The starting design is a 70-residue minibinder that lays its second and third helices against a bacterial YdhG-like domain-containing protein. None of the binders here has been made or assayed; their structures and binding effects are all predictions.

Target: MYELKTKINDQPVEAFLNKVEDPQKQQDSFAILDMMAEITGQPPRMWGDSLVGFGKYQYKYASGHQGEWFLVGFSPRKQNLTLYFMSGFDEYDGLVAKLGKYKTGKSCLYIKKLEDVNQGVLRELIELSIKLMRASSA

Starting design: SSGKRRRARKLSREILEAFKGKTVAQRIIYVMDQIIQIHEHELTEVDLEAIEVYNEFLAVLKAEWRRLNQ

Here is the predicted structure of the unmutated complex.
Amino acid sequence: MYELKTKINDQPVEAFLNKVEDPQKQQDSFAILDMMAEITGQPPRMWGDSLVGFGKYQYKYASGHQGEWFLVGFSPRKQNLTLYFMSGFDEYDGLVAKLGKYKTGKSCLYIKKLEDVNQGVLRELIELSIKLMRASSA
Amino acid sequence: SSGKRRRARKLSREILEAFKGKTVAQRIIYVMDQIIQIHEHELTEVDLEAIEVYNEFLAVLKAEWRRLNQ
Repeated sequence: MYELKTKINDQPVEAFLNKVEDPQKQQDSFAILDMMAEITGQPPRMWGDSLVGFGKYQYKYASGHQGEWFLVGFSPRKQNLTLYFMSGFDEYDGLVAKLGKYKTGKSCLYIKKLEDVNQGVLRELIELSIKLMRASSA
Repeated sequence: SSGKRRRARKLSREILEAFKGKTVAQRIIYVMDQIIQIHEHELTEVDLEAIEVYNEFLAVLKAEWRRLNQ
């Protein structure tokens, strides 16, 4: 049975973010934290060693084992800030086109710094992703 | 290239095996967990190739998941 490597834990989020050496990335990390906490209404939690996640999506394997995942999260990386979305971006092409300077995969958004993006658009993307996640839980 | 295609096919078979017994949502979570683990280390060319394969699976899975939850 596969066991997820990225697990929710009690490591202090603030201590983790305070270790981010680049002052701009640290400031941006705390701004993203505030944005995601506000939108989700959930406290930040560490997931694995380097991901700050918000909210919980719970599920059960056929074996009866339970698992959990975050609704939205981010990780300050050496090369970028990576934002993680379970629902993805494919339906939001018009909105993503207005986001600004970024790179994307199907589940993550890579930005160099928060000032490179329209924060109103970013908030809308987070809100839409969370809406889809919560609907799938009902 | 032929090496890239061979690696992609091998990884795709491994992913499909890992999907057995999982719901669509669980498959998405499994793939996201793989991508997160890859990003814990400095990315190689092979890592970037793996991410492309994972993203192809995610595109299909997320479309299916959305249809199931409408």

Helix 2 sets binder Ile29, Met32 and Ile36 against a hydrophobic patch that includes target Trp69, Phe70 and Met86, while binder Asp33 hydrogen-bonds to the target's N-terminal loop. Helix 3 runs past target Lys106 and Met86 toward the target's C-terminal helix. Each round alters the parent sequence, meaning the best design so far.

## Round 1

Problem: What does the charge reversal E40K in helix 2 do?

Solution: The predicted effect is positive. Binder Glu40 hydrogen-bonds to target Ser50 and pairs with Arg77; lysine instead forms a salt bridge with target Asp49. Binder His39 also gains a hydrogen bond to target Tyr84. Removing an acid near Asp49 may help. The change is kept.

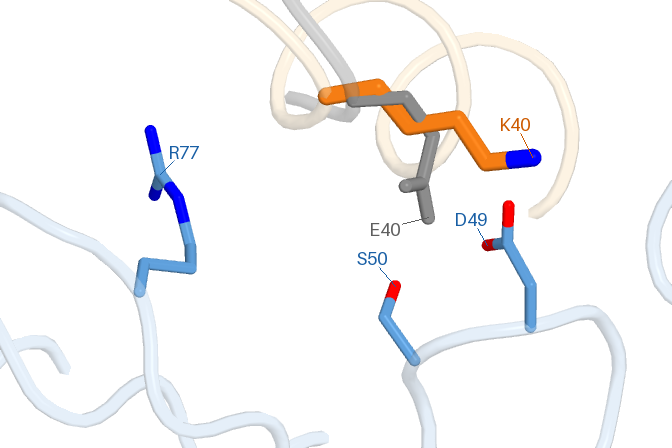
E40K with target Asp49, Ser50 and Arg77, showing the old side chain in gray, the new in orange and the target in blue. Dashes in these pictures mark polar contacts in a single prediction; the text goes by what most predictions agree on, which may be fewer bonds.

## Round 2

Problem: Does A63K in helix 3 matter?

Solution: The predicted effect is neutral. Neither side chain holds a contact with the target, and the parent sequence stays.

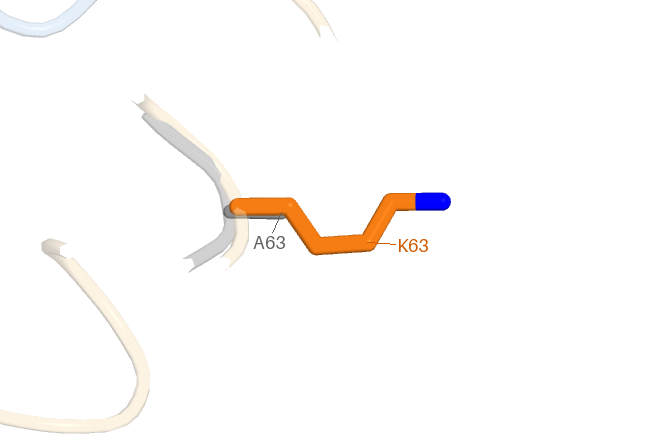
A63K, with no target residue close enough to draw.

## Round 3

Problem: What if A63K comes with the loop change L43Q?

Solution: This variant is expected to be a stronger binder, and both changes are kept. Binder Leu43 only grazes target Arg77, and neither new residue makes a lasting contact. Since A63K alone is neutral, L43Q seems to matter, though the contacts do not explain why.

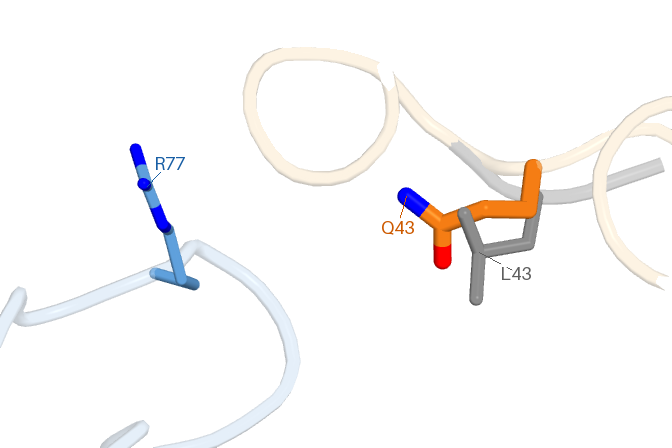
L43Q with target Arg77.

## Round 4

Problem: How does the loop change T23S fare?

Solution: Predicted binding is about the same. Neither threonine nor serine engages the target steadily, and the change is dropped.

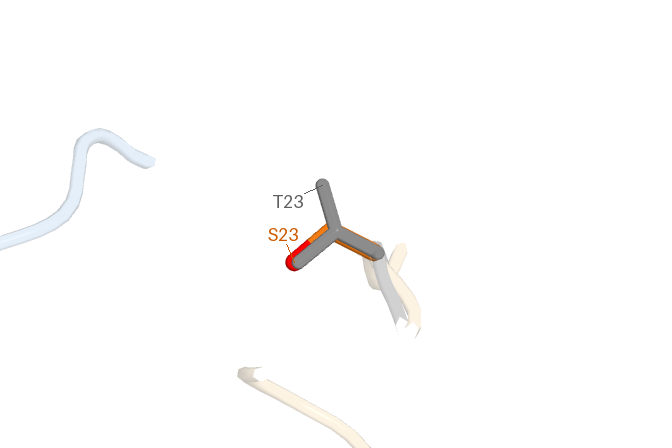
T23S, with no target residue in drawing range.

## Round 5

Problem: What follows from Q26E in helix 2?

Solution: The predicted effect is neutral. Both side chains lie against target Tyr59 and Tyr61, while a hydrogen bond moves from the target backbone at Lys60 to Ala62, apparently an even trade. Binder Gln26 stays.

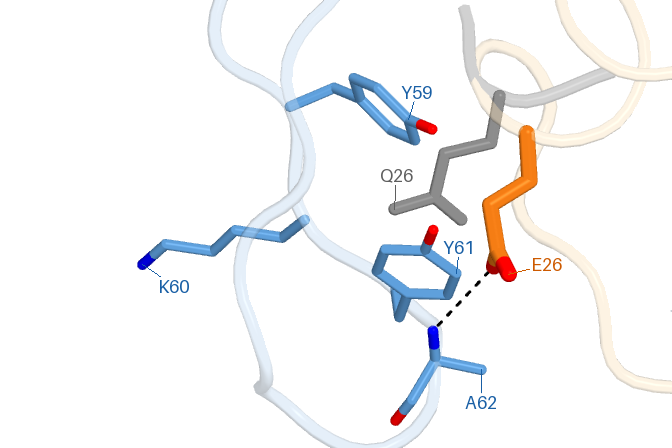
Q26E with target Tyr59, Lys60, Tyr61 and Ala62.

## Round 6

Problem: K40Y puts a ring on helix 2. What results?

Solution: A weaker binder is expected. Tyrosine rests against target Asp49 and Ser50 but loses the salt bridge to Asp49. A bulky ring may suit this polar site poorly, and lysine stays.

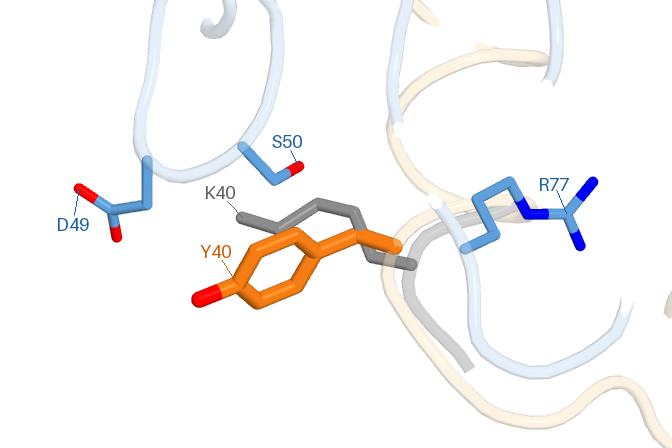
K40Y with target Asp49, Ser50 and Arg77.

## Round 7

Problem: What do K40E in helix 2 and Q43L in the following loop do together?

Solution: The predicted effect is strongly negative. Binder Glu40 trades the bridge to target Asp49 for a hydrogen bond to Ser50, and binder His39 loses target Tyr84. Position 43 has no stable contact either way. The pair undoes changes from rounds 1 and 3 and is discarded.

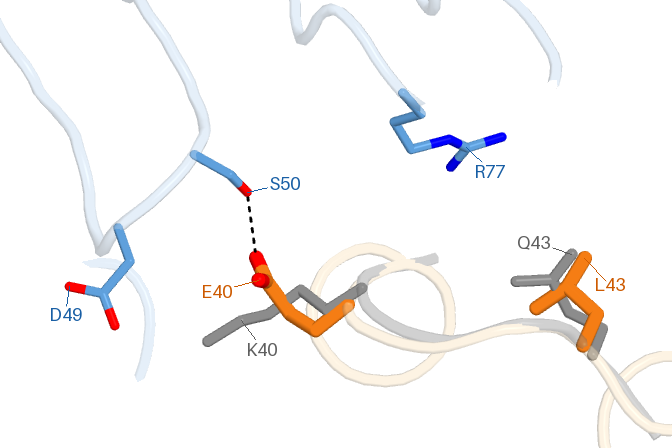
K40E and Q43L with target Asp49, Ser50 and Arg77.

## Round 8

Problem: How does Y30E in helix 2 affect binding?

Solution: The variant is expected to be a much weaker binder. Glutamate still touches target Tyr2, but probably replaces an aromatic partner poorly. Binder Met32 also loses target Trp69 and Phe70, and binder Asn55 its hydrogen bond to target Lys106. Tyrosine stays.

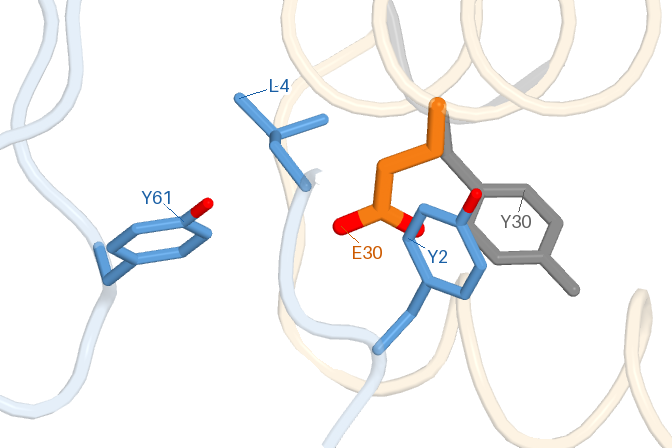
Y30E with target Tyr2, Leu4 and Tyr61.

## Round 9

Problem: What comes of H39Y in helix 2 with N55Y in helix 3?

Solution: The predicted effect is strongly negative, and the variant cannot be placed reliably on the target. In the parent sequence, which stays, His39 hydrogen-bonds to target Tyr84 and Tyr110, and Asn55 to the backbone of target Lys106. Larger rings may not fit, but neither change can be blamed individually.

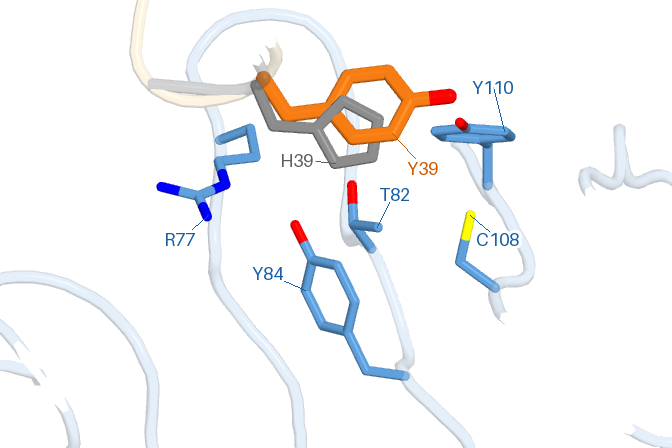
H39Y overlaid on the parent sequence's pose, with target Arg77, Tyr84 and Tyr110.

## Round 10

Problem: What does R66H do in helix 3?

Solution: Binding is expected to be similar. A hydrogen bond replaces the salt bridge to target Glu91 and packing there persists, suggesting the charge pair is dispensable. Arginine stays.

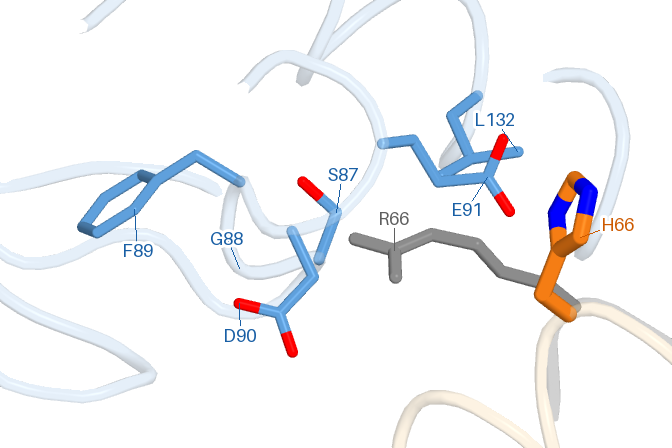
R66H with target Asp90, Glu91 and Leu132.

## Round 11

Problem: How does W65I in helix 3 fare?

Solution: The predicted effect is negative. Tryptophan spans target Tyr57, Met86, Met133 and Ser136, whereas isoleucine reaches only Ser136. This largely hydrophobic surface seems to need a broad side chain, and the change is dropped.

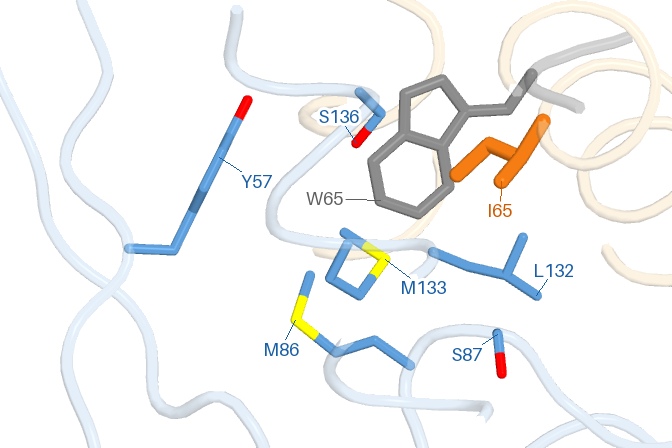
W65I with target Tyr57, Met86, Met133 and Ser136.

## Round 12

Problem: What about Q37W in helix 2 with W65T in helix 3?

Solution: A much weaker binder is expected. Binder Trp37 still touches target Lys5 but lacks glutamine's hydrogen bond to target Thr6, and binder Thr65 keeps none of tryptophan's contacts. Round 11 makes W65T a plausible cause, though it is not isolated here. Neither is kept.

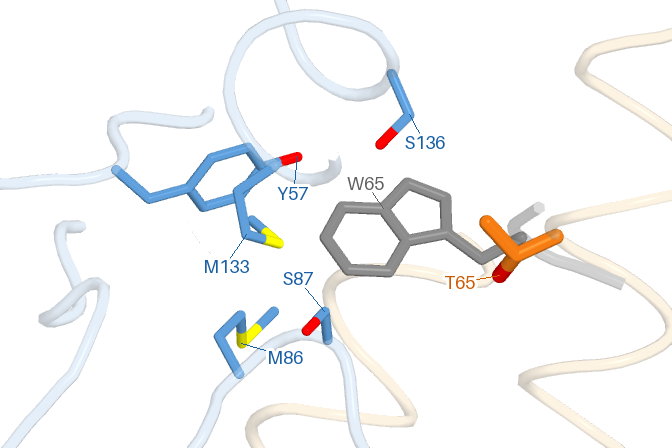
W65T with target Tyr57, Met86, Met133 and Ser136.

## Round 13

Problem: What follows from K62Y in helix 3?

Solution: The predicted effect is positive. Lysine hydrogen-bonds to target Ser107 and the backbone of Phe85, Met86 and Lys106. Tyrosine bonds to the target backbone at Met86 and Gly88, and extends packing beyond Ser87 and Gly88 to Met86, Lys106 and Ser107. Its ring probably fills the space between these loops better. Binder Arg66 also gains a salt bridge to target Asp90. The change is kept.

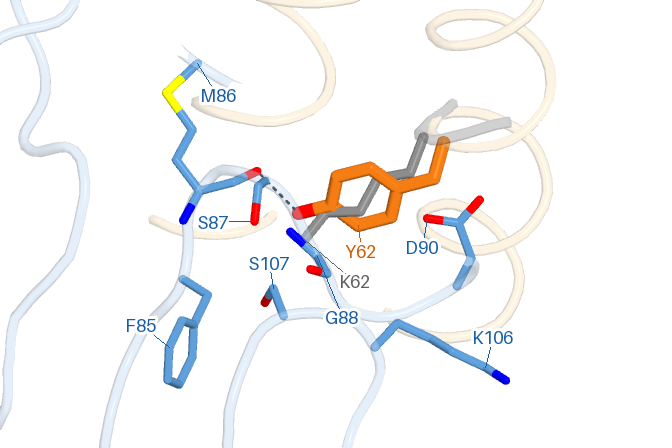
K62Y with target Met86, Ser87, Gly88, Lys106 and Ser107.

## Round 14

Problem: What do Q26W and Q34R do in helix 2?

Solution: Their predicted effect is neutral. Hydrogen bonds to target Lys60 and Tyr2 give way to packing against target Tyr61 and Tyr2, and binder Arg34 sits near the like charge of target Lys5. Gains and losses may cancel; neither change is kept.

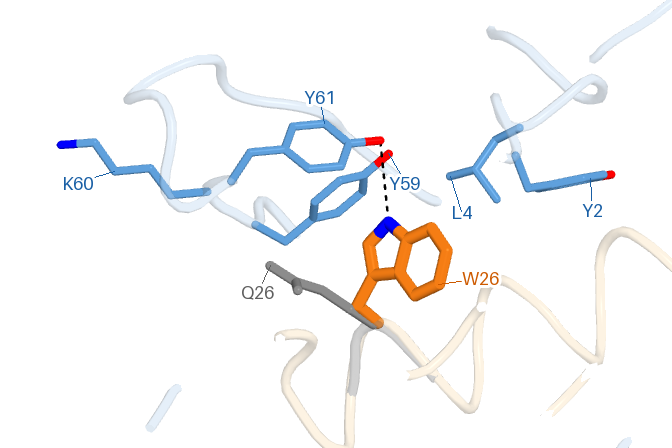
Q26W with target Tyr59, Lys60 and Tyr61.

## Round 15

Problem: How do D33L in helix 2 and Y62W in helix 3 fare together?

Solution: This is expected to be a much weaker binder, with no dependable bound arrangement. Leucine cannot reproduce binder Asp33's hydrogen bonds to target Tyr2, Lys5 and Thr6, and tryptophan may crowd the site of binder Tyr62. Either could be responsible, and both are dropped.

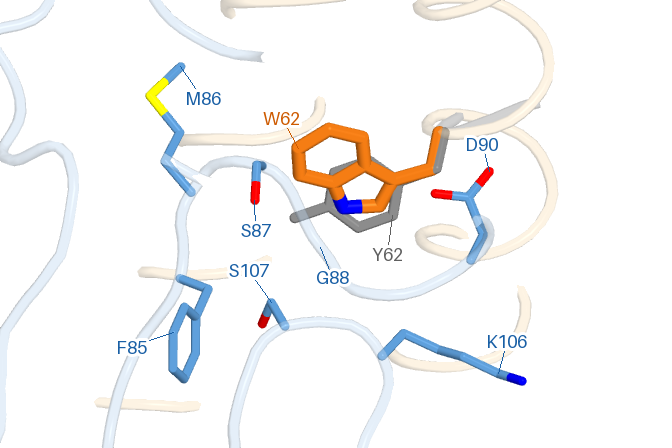
Y62W overlaid on the parent sequence's pose, with target Met86, Gly88 and Lys106.

## Round 16

Problem: Does Q37H in helix 2 matter?

Solution: Little difference is predicted. Histidine stays against target Lys5 without the hydrogen bond to target Thr6, so that bond seems to add little. Glutamine stays.

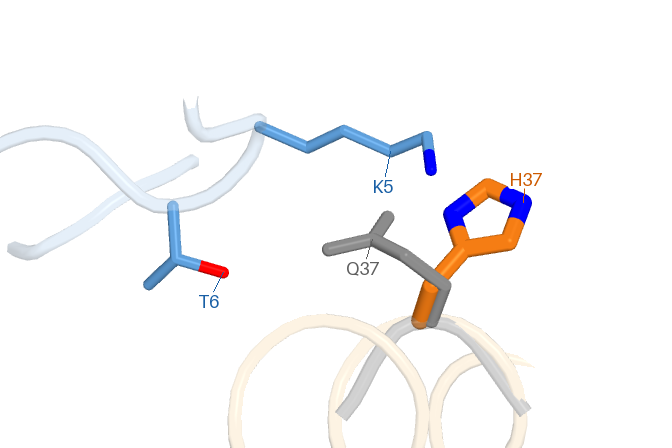
Q37H with target Lys5 and Thr6.

## Round 17

Problem: What does N69E do at the end of helix 3?

Solution: The predicted effect is neutral. Glutamate keeps contact with target Ser136 but loses the hydrogen bond to it, apparently at little cost. The change is dropped.

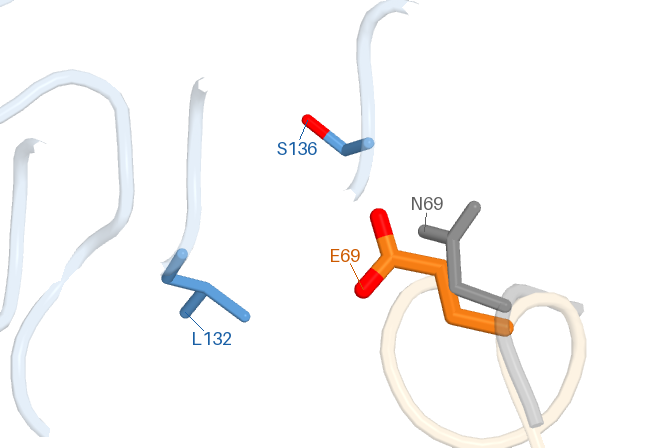
N69E with target Leu132 and Ser136.

## Round 18

Problem: R27Q removes a charge from helix 2. What results?

Solution: A comparable binder is expected. Neither residue has a persistent target contact, and the parent sequence stays.

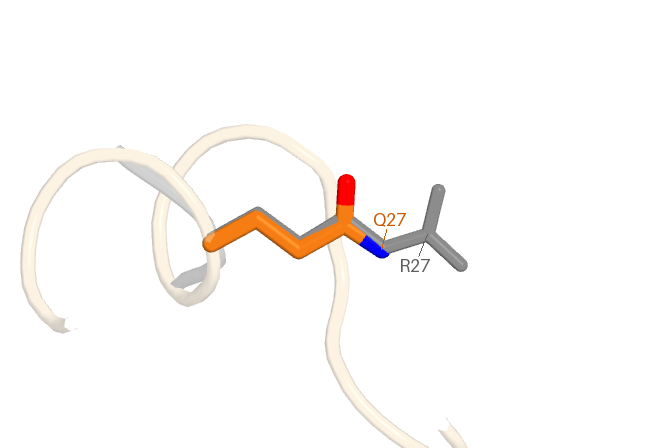
R27Q, with no target residue near enough to show.

## Round 19

Problem: What comes of Q37K with K40I in helix 2?

Solution: Together their predicted effect is neutral. Binder Lys37 keeps contact with target Lys5 but loses the bond to Thr6. Binder Ile40 gives up the bridge to target Asp49 and only brushes Ser50 and Arg77. That bridge thus seems optional, at least in this pairing. Neither change is kept.

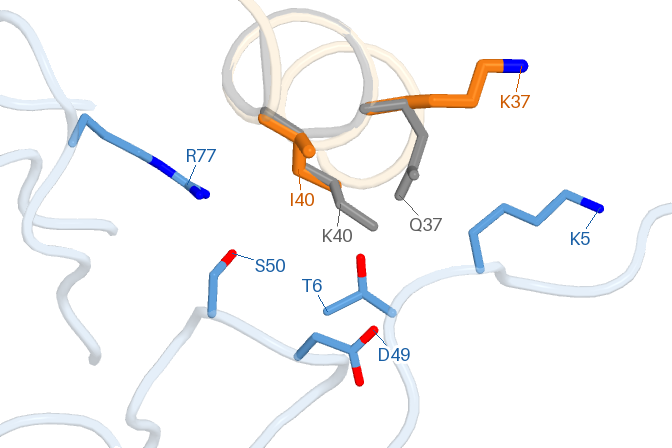
Q37K and K40I with target Lys5, Thr6, Asp49, Ser50 and Arg77.

## What the target wants

The best design carries E40K, L43Q, K62Y and A63K. Its interface is modelled with confidence, and it is expected to be a much stronger binder than the start.

Final design: SSGKRRRARKLSREILEAFKGKTVAQRIIYVMDQIIQIHKHEQTEVDLEAIEVYNEFLAVLYKEWRRLNQ

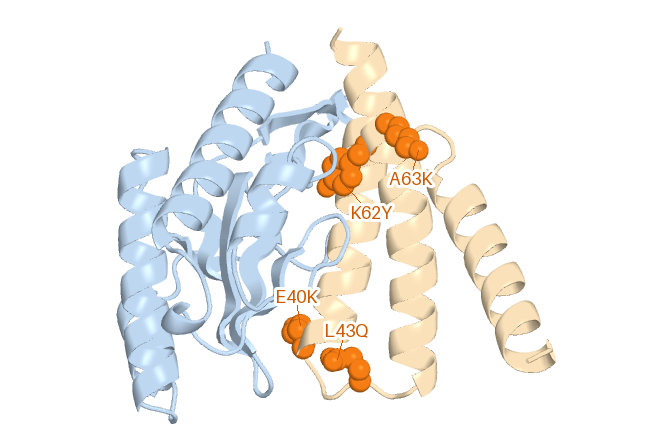
The final complex, with the target pale blue, the binder pale orange and side chains that differ from the start as orange spheres.

In the modelled interface, binder Ile29, Met32 and Ile36 cover the hydrophobic patch, though no round varies them. Around that core, the predictions favor aromatic binder residues: Tyr30 beside target Tyr2, Tyr62 between the loops bearing target Met86 and Lys106, and Trp65 across target Tyr57, Met86 and Met133. They also favor lysine at binder position 40, near target Asp49, and apparently glutamine over leucine at 43. Binder positions 23, 26, 27, 63, 66 and 69 tolerate the changes tried.

The predictions argue against glutamate at binder position 30, glutamate or tyrosine at 40, and small side chains at 65. They also favor keeping the binder's hydrogen-bonding Asp33, His39 and Asn55, although that evidence comes only from paired changes.